# Mutating a minibinder against a Methylacidiphilum PA domain-containing protein

The target is a PA domain-containing protein from Methylacidiphilum, possibly a single domain of it.

Target sequence: MLKSREIQKLSFIFFSLLLLSSPVLAKTSFFPAPKPERHGPGSVRSKPQILSLVIDGKTVPVDVWVDSQPNYPYRVLGLIETNRQRKHAARVAVEHGADGIILLKRQELPYVPRWVGRHRGTLRFSEFRYWWAIKK

Starting binder sequence: MSLEEIKELLKKDPESFKKGAEELIDIIEEQLEKDPKGIEEYVNSLSEELEIPIYAHIEDNTLIVNIVNPDGKVFRAELPIKEQ

Computed backbone of the complex, before any changes:
């Protein structure tokens, strides 16, 4: 039977290991497009959601495309990877010159994509969402 | 497997996309071992040749690669960079 002090030591070690294995921290990353690509409009019926950001005291509108493609021609400036809400993707997009974002990862039931992320030996599965940062 | 075959796999159904992406990551990993300093440029040239978006970034001595299929699904890989 473990003594009270031995149980305390085991609990501290276990708690310390949990801290070392903490979940992935909130993160938003931008991957520049390797080559600017121009895209034509999708459906003329499509409409964006408008997200307003406040940057340097100014209100900046951002087109957010979730279930449809833009109804205008655009360029893809880069890929945004985030485990945060869409406003963080939009802010990073605007910081890189974008005026819109497109959600790349369609969500179906079950919600979690089955094939996101893999590497031999050190593979980590990630619940990131992916957006294109676009410019009209 | 040839790059043409990989290109076709990347554009098909989800299982084919996964297979093509895994083969492509193997090619990138081989090149990473040969020329770590040139890997981002190499991945960019592959993206152009395959006509499929491939995004690469180095963070914490790790190459992070995101391959995007036409349906907007993403295959992510992390490849450690080994110094010789």
């Amino acid at each position: 039977m473990l003594k009270s002090r031995e149980i305390q030591k085991l609990s501290f070690i276990f708690f310390s290991l949990l801290l070392l294995s903490s979940p992935v921290l909130a993160k938003t990353s931008f991957f520049p497009a390797p080559k600017p690509e121009r895209h034509g409009p999708g459906s003329v019926r499509s409409k964006p959601q408008i997200l307003s950001l406040v940057i340097d005291g100014k209100t900046v509108p951002v087109d957010v495309w979730v279930d449809s493609q833009p109804n205008y021609p655009y360029r893809v400036l880069g890929l945004i990877e985030t485990n945060r809400q869409r406003k963080h993707a939009a802010r990073v997009a605007v910081e890189h010159g974008a005026d819109g974002i497109i959600l790349l990862k369609r969500q179906e039931l079950p919600y979690v994509p089955r094939w996101v992320g893999r590497h031999r030996g050190t593979l980590r599965f990630s619940e990131f969402r992916y957006w294109w940062a676009i410019k009209k | 497997m040839s790059l043409e075959e990989i290109k076709e796999l990347l554009k098909k159904d989800p299982e084919s996309f996964k297979k093509g992406a895994e083969e492509l990551i193997d090619i990138i990993e081989e090149q990473l071992e040969k020329d770590p300093k040139g890997i981002e440029e190499y991945v960019n040239s592959l993206s152009e040749e395959l006509e499929i978006p491939i995004y690469a970034h180095i963070e914490d001595n790790t190459l992070i690669v995101n391959i995007v299929n036409p349906d907007g699904k993403v295959f992510r890989a992390e490849l450690p960079i080994k110094e010789q």

Every structure and effect described here is predicted by computation, not measured.

## The first strand

In the p.His57Leu variant, the binder's predicted hold on the target is much stronger. Both side chains rest against target Phe31 from the binder's first strand, but nonpolar leucine probably suits that ring better than polar histidine. The binder also repositions, bringing its Pro80 against target Trp115. This variant becomes the template, the best design so far, on which further mutations are made.

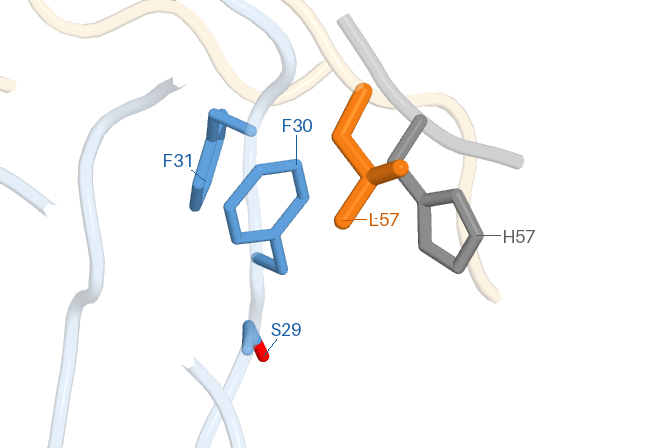
The p.His57Leu site with target Ser29, Phe30 and Phe31, showing the old side chain in gray, the new in orange and target residues in blue. Only one of the repeated predictions is pictured each time, with dashes for its possible hydrogen bonds; the text goes by what most predictions agree on, which may be fewer bonds.

After p.Glu59Ser, the binder is predicted to bind about as before. Serine gives up the first strand's salt bridge to target Lys27, and binder Pro80 leaves target Trp115, so neither contact seems essential. The template stays.

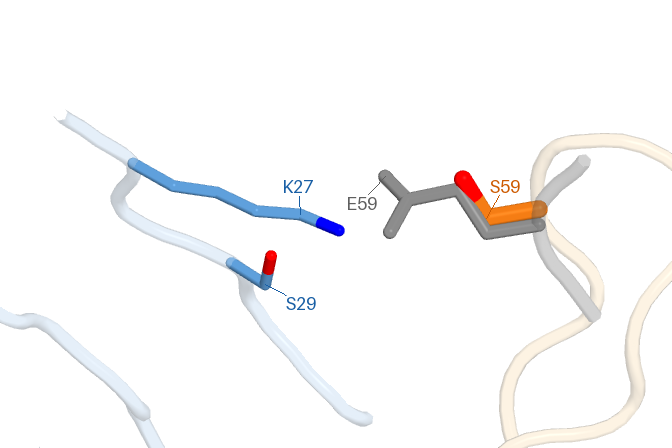
The p.Glu59Ser site with target Lys27 and Ser29.

## The third strand and its neighbors

Variant p.Glu78Arg shows a loss in predicted affinity and is set aside. The third-strand glutamate only grazes target Pro113 and Trp115, while arginine finds no lasting partner and the binder shifts. Such faint contacts do not explain the loss, though reversing the charge near a target rich in basic residues may contribute.

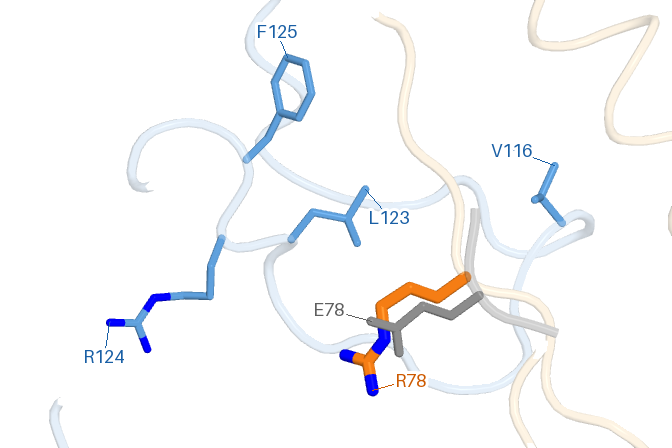
The p.Glu78Arg site with target Val116, Leu123, Arg124 and Phe125.

Mutation p.Asp71Leu is modelled as affinity-neutral and is not kept. Charged or hydrophobic, this loop residue just brushes target Lys105, probably too lightly for its chemistry to matter much.

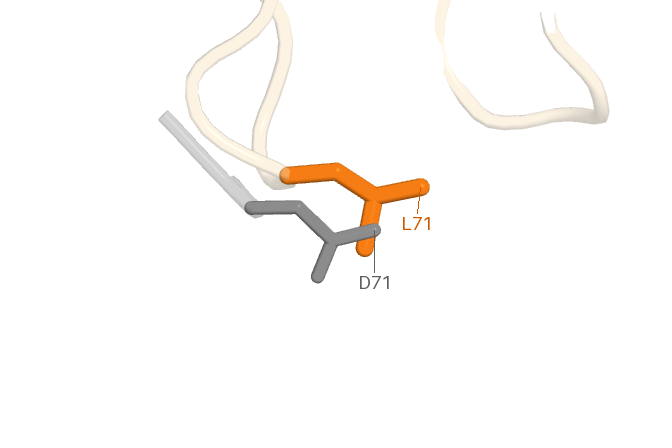
The p.Asp71Leu site, with no target residue near enough to draw.

The computed effect of p.Val74Met on binding is neutral. On the third strand, valine lies against target Gln107 and Tyr130, whereas methionine keeps only Tyr130. As the binder resettles, its Glu48 gains a salt bridge to target Lys35, perhaps offsetting packing lost by its Tyr55, Arg76 and Pro80. The template keeps valine.

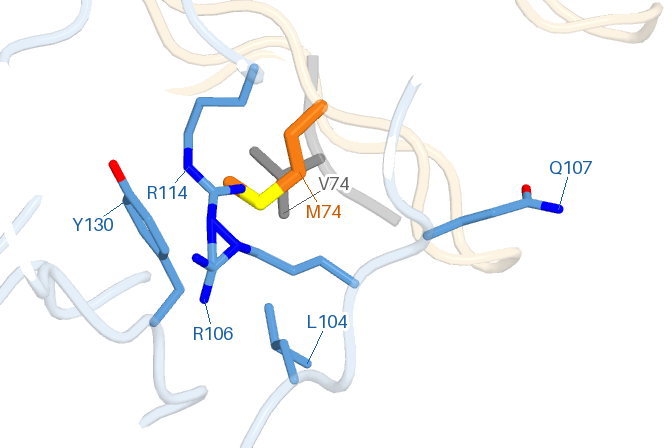
The p.Val74Met site with target Leu104, Gln107 and Tyr130.

With p.Ser47Leu and p.Val74Ser together, the binder's predicted hold is much weaker. Position 47, on its third helix, still meets target Pro34. Serine at 74 trades packing against target Gln107 and Tyr130 for a backbone hydrogen bond to target Tyr111, and the binder moves, forming new contacts nearby. Either lost hydrophobic packing at 74 or added bulk at 47 could be responsible, and neither mutation is kept.

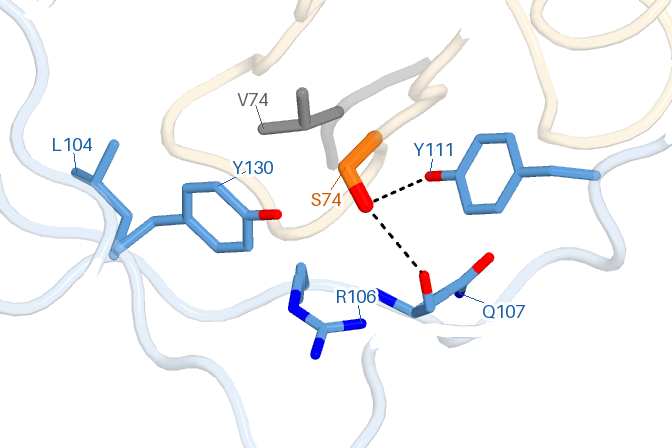
The p.Val74Ser site with target Gln107, Tyr111 and Tyr130.

After p.Ile64Ala and p.Arg76Leu, the binder is expected to bind far more loosely. In the template, second-strand Ile64 sits against target Phe31 and third-strand Arg76 forms a salt bridge with target Glu81. The variant cannot be placed reliably on the target, so its contacts are unknown. Shrinking a hydrophobic side chain and removing a paired charge are both plausible causes. The pair is dropped.

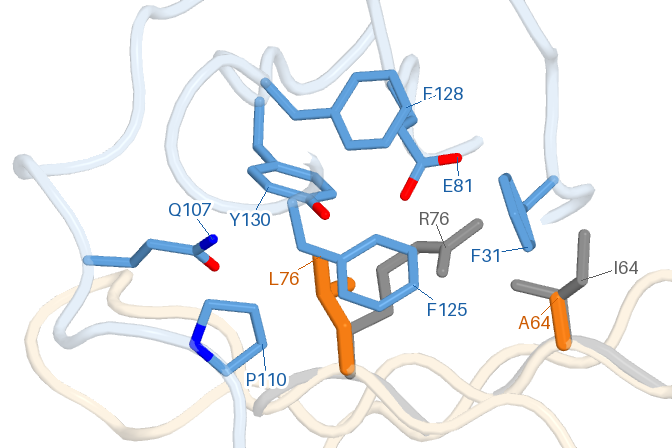
Mutations p.Ile64Ala and p.Arg76Leu laid onto the template's pose, with target Phe31, Glu81, Phe128 and Tyr130.

## Charged and aromatic contacts on the first strand

Variant p.Glu59Asp shows essentially no change in predicted affinity. The shorter acid still forms the salt bridge to target Lys27, although binder Pro80 loses target Trp115. Since serine does equally well, this charge pair probably adds little. Glutamate stays.

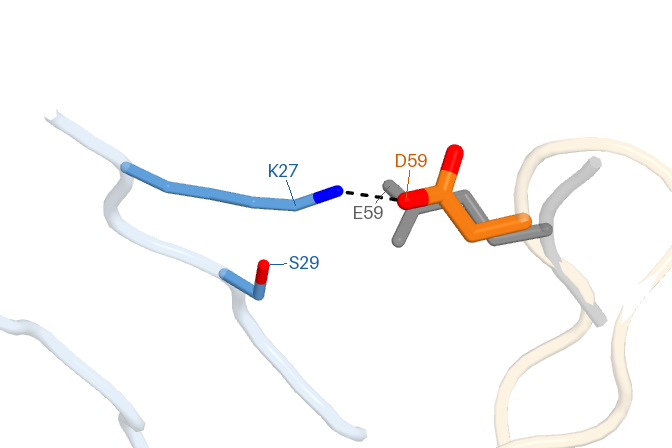
The p.Glu59Asp site with target Lys27 and Ser29.

Mutation p.Tyr55Trp is modelled as strongly affinity-reducing. Binder Tyr55 nestles among target Phe31, Pro32, Ala33, Pro34, Gly78 and Leu79 and hydrogen-bonds to target Trp132. Tryptophan keeps the packing partners but loses that bond, and binder Ser47 comes away from target Pro34. The site seems to suit tyrosine's size and hydroxyl group, so a larger ring need not be a better one. The template retains tyrosine.

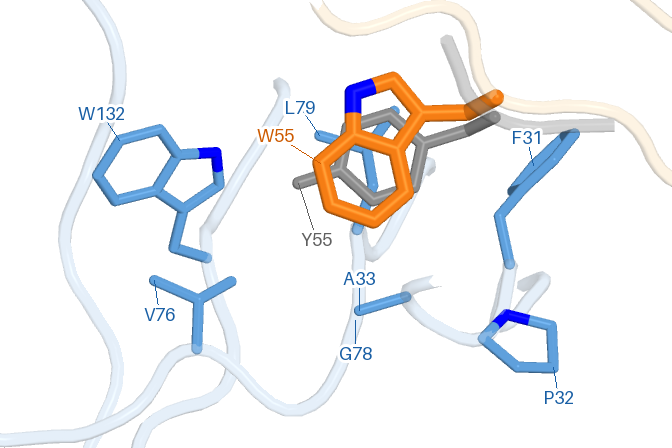
The p.Tyr55Trp site with target Phe31, Pro32, Leu79 and Trp132.

## The third strand and the second helix

The computed effect of p.Gly72Gln on binding is favorable. Glycine, on the third strand, has no side chain and only skims target Leu104 and Lys105. Glutamine lies against target Leu104 and Trp132, hydrogen-bonds to target Gln69, and bonds backbone to backbone with Lys105.

The binder shifts as well: its Val74 gains backbone hydrogen bonds with target Lys105 and Gln107, and its Val68 meets target Leu104, while its Pro80 leaves target Trp115. Added packing and strand-like pairing plausibly explain the gain. This variant becomes the template.

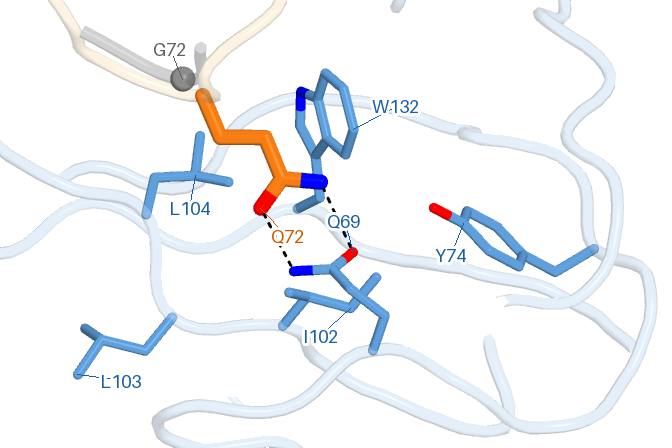
The p.Gly72Gln site with target Gln69, Leu104 and Trp132.

In the p.Ala77Thr variant, the binder's predicted hold is about unchanged. Either third-strand residue makes only glancing contact with target His119, so threonine's extra methyl and hydroxyl apparently find little to do. Alanine stays.

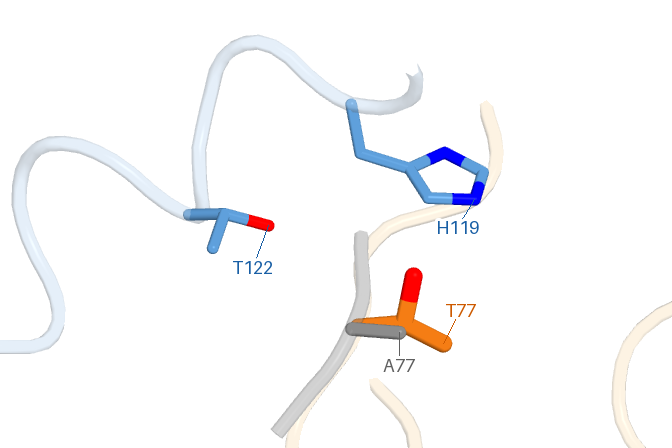
The p.Ala77Thr site with target His119 and Thr122.

After p.Asp26Thr, the binder is expected to bind much as before. The aspartate on its second helix forms a salt bridge with target Arg118, whereas threonine has no consistent partner. Like the one at binder position 59, this bridge appears dispensable. The mutation is not carried forward.

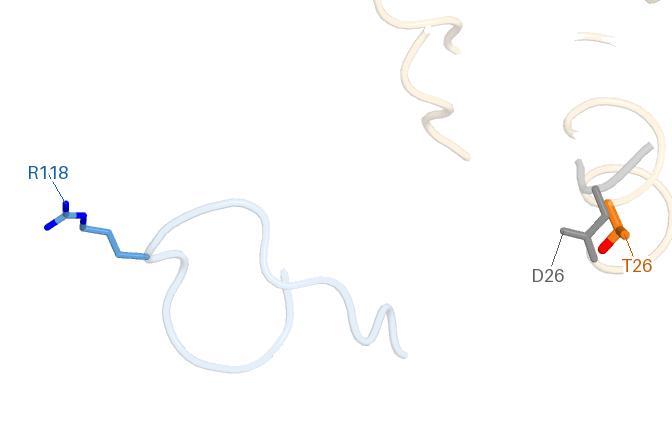
The p.Asp26Thr site with target Arg118.

## Across the sheet and the third helix

The variant combining p.Ile64Leu and p.Asn66Arg shows a gain in predicted affinity and becomes the template. Both positions lie on the second strand, where leucine preserves isoleucine's contact with target Phe31. Asparagine reaches only target Leu79, but arginine spans Phe31 and Leu79 and forms a salt bridge with target Glu81.

Arginine's hydrocarbon stem and charged tip suit a hydrophobic patch beside an acid, although neither mutation is tested alone. Elsewhere, binder Gln72 exchanges its bond to target Gln69 for new contacts with target Lys105 and Gln107, and binder Val68 loses packing.

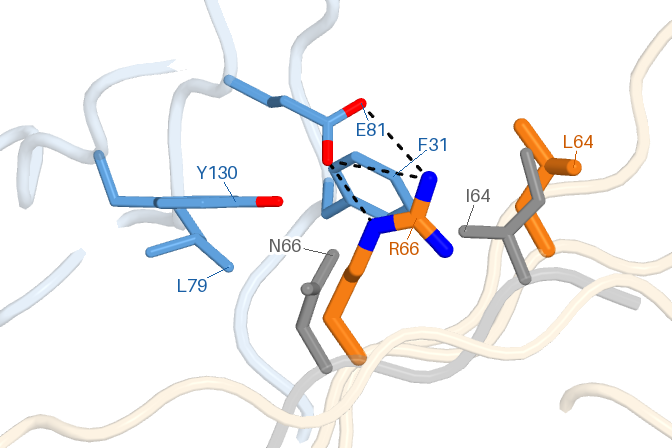
Mutations p.Ile64Leu and p.Asn66Arg with target Phe31, Leu79, Glu81 and Tyr130.

Together, p.Phe75Leu and p.Leu79Ile are modelled as affinity-reducing and are discarded. Neither third-strand position contacts the target consistently in the template, and afterward only binder Leu75 grazes target Gln107. Direct contacts offer no explanation. Binder Gln72 does rearrange its bonds, so altered packing within the binder may be felt at the interface.

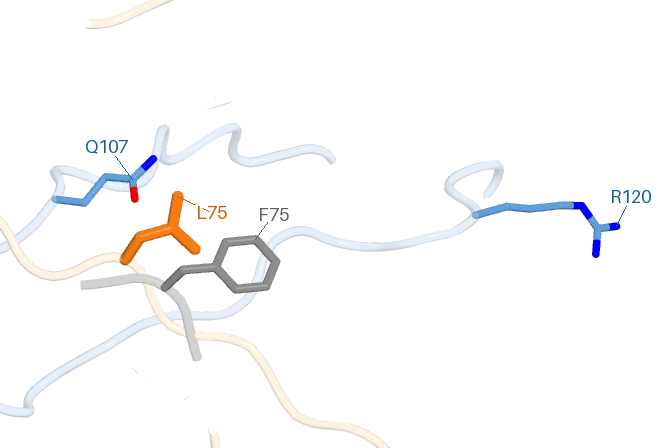
The p.Phe75Leu site with target Gln107 and Arg120.

The computed effect of p.Asn44Met with p.Asp71Val is strongly detrimental. Binder position 44, on the third helix, still rests on target Pro34, and loop position 71 still brushes target Lys105. The binder moves, however, and its Gln72 loses packing against Lys105 and a bond to target Gln107. Branched valine might strain a loop that earlier tolerates leucine, or methionine might displace the helix, but the contacts cannot settle this. The template stays.

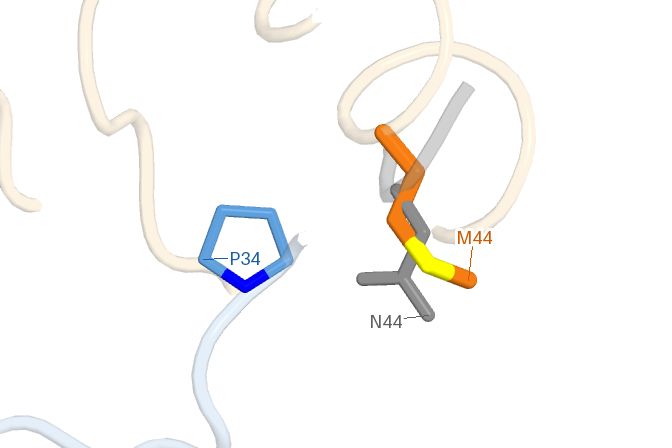
The p.Asn44Met site with target Pro34.

In the p.Glu78Leu variant, the binder's predicted hold is weaker. Glutamate lies at the fringe of target Arg118, His119 and Arg120, while leucine skims target Val116 and Gly117 as the binder shifts and its Gln72 rearranges. Since arginine also does worse here, the negative charge may provide a loose attraction to this basic loop. Glutamate is retained.

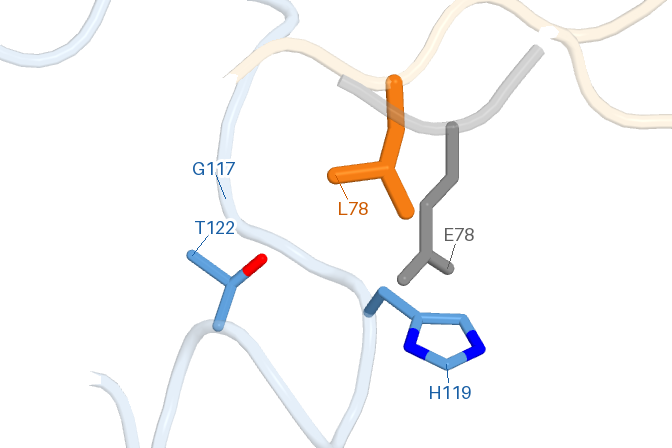
The p.Glu78Leu site with target Gly117, His119 and Thr122.

After p.Leu64Trp, the binder is predicted to bind about as well as before. Tryptophan meets target Phe31 as leucine does, while binder Arg76 loses its hydrogen bond to target Tyr130. The position seems to accommodate extra bulk without rewarding it, and leucine stays.

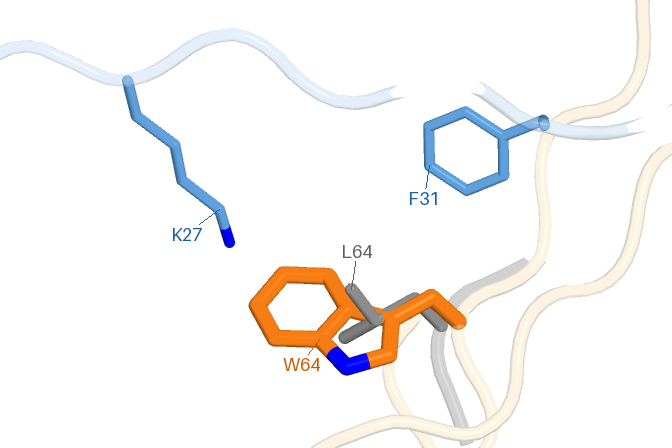
The p.Leu64Trp site with target Lys27 and Phe31.

The variant with p.Ser47Ala and p.Arg76Lys shows no appreciable change in predicted affinity and is not adopted. Alanine preserves the helix's contact with target Pro34. Lysine hydrogen-bonds to target Ser126 in place of arginine's links to target Glu81 and Tyr130, and binder Tyr55 loses target Pro32. Binder Arg66 also pairs with Glu81, which may cushion the change.

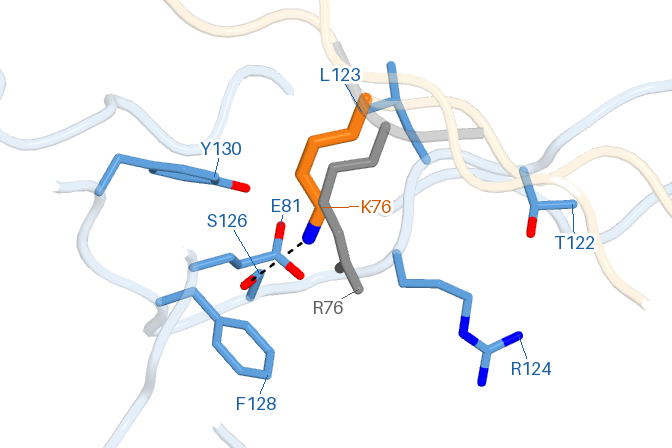
The p.Arg76Lys site with target Glu81, Ser126 and Tyr130.

## The whole interface

The best design carries p.His57Leu, p.Ile64Leu, p.Asn66Arg and p.Gly72Gln. It is predicted to bind far better than the starting binder, with a confidently modelled interface.

Final binder sequence: MSLEEIKELLKKDPESFKKGAEELIDIIEEQLEKDPKGIEEYVNSLSEELEIPIYALIEDNTLLVRIVNPDQKVFRAELPIKEQ

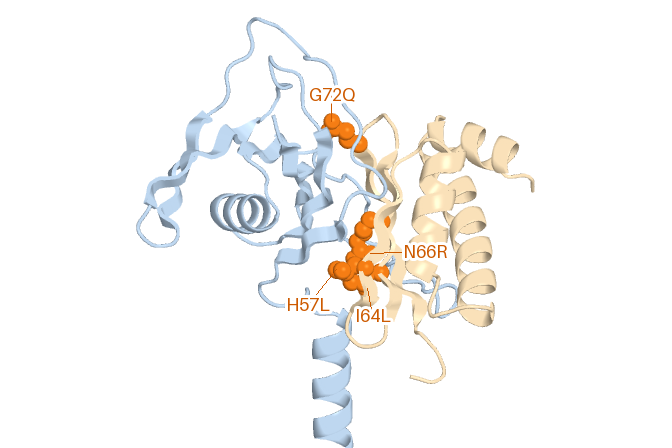
The final complex, with the target in pale blue, the binder in pale orange and side chains that differ from the start as orange spheres.

The predictions favor a binder that covers target Phe31 and Leu79 with its sheet. That means tyrosine at binder position 55, hydrogen-bonded to target Trp132, and leucine at 57. Beside them, they favor a sizeable hydrophobic residue at 64 together with arginine at 66, which reaches target Glu81. On the binder's third strand, they favor glutamine at 72 against target Leu104, Lys105 and Trp132, valine or methionine at 74 against target Tyr130, glutamate at 78, and probably a basic residue at 76.

The salt bridges from binder positions 26 and 59 appear optional. The single changes to avoid are tryptophan at 55 and arginine or leucine at 78. The predictions also disfavor four combinations, with no blame assignable to either member: p.Ser47Leu with p.Val74Ser, p.Ile64Ala with p.Arg76Leu, p.Phe75Leu with p.Leu79Ile, and p.Asn44Met with p.Asp71Val.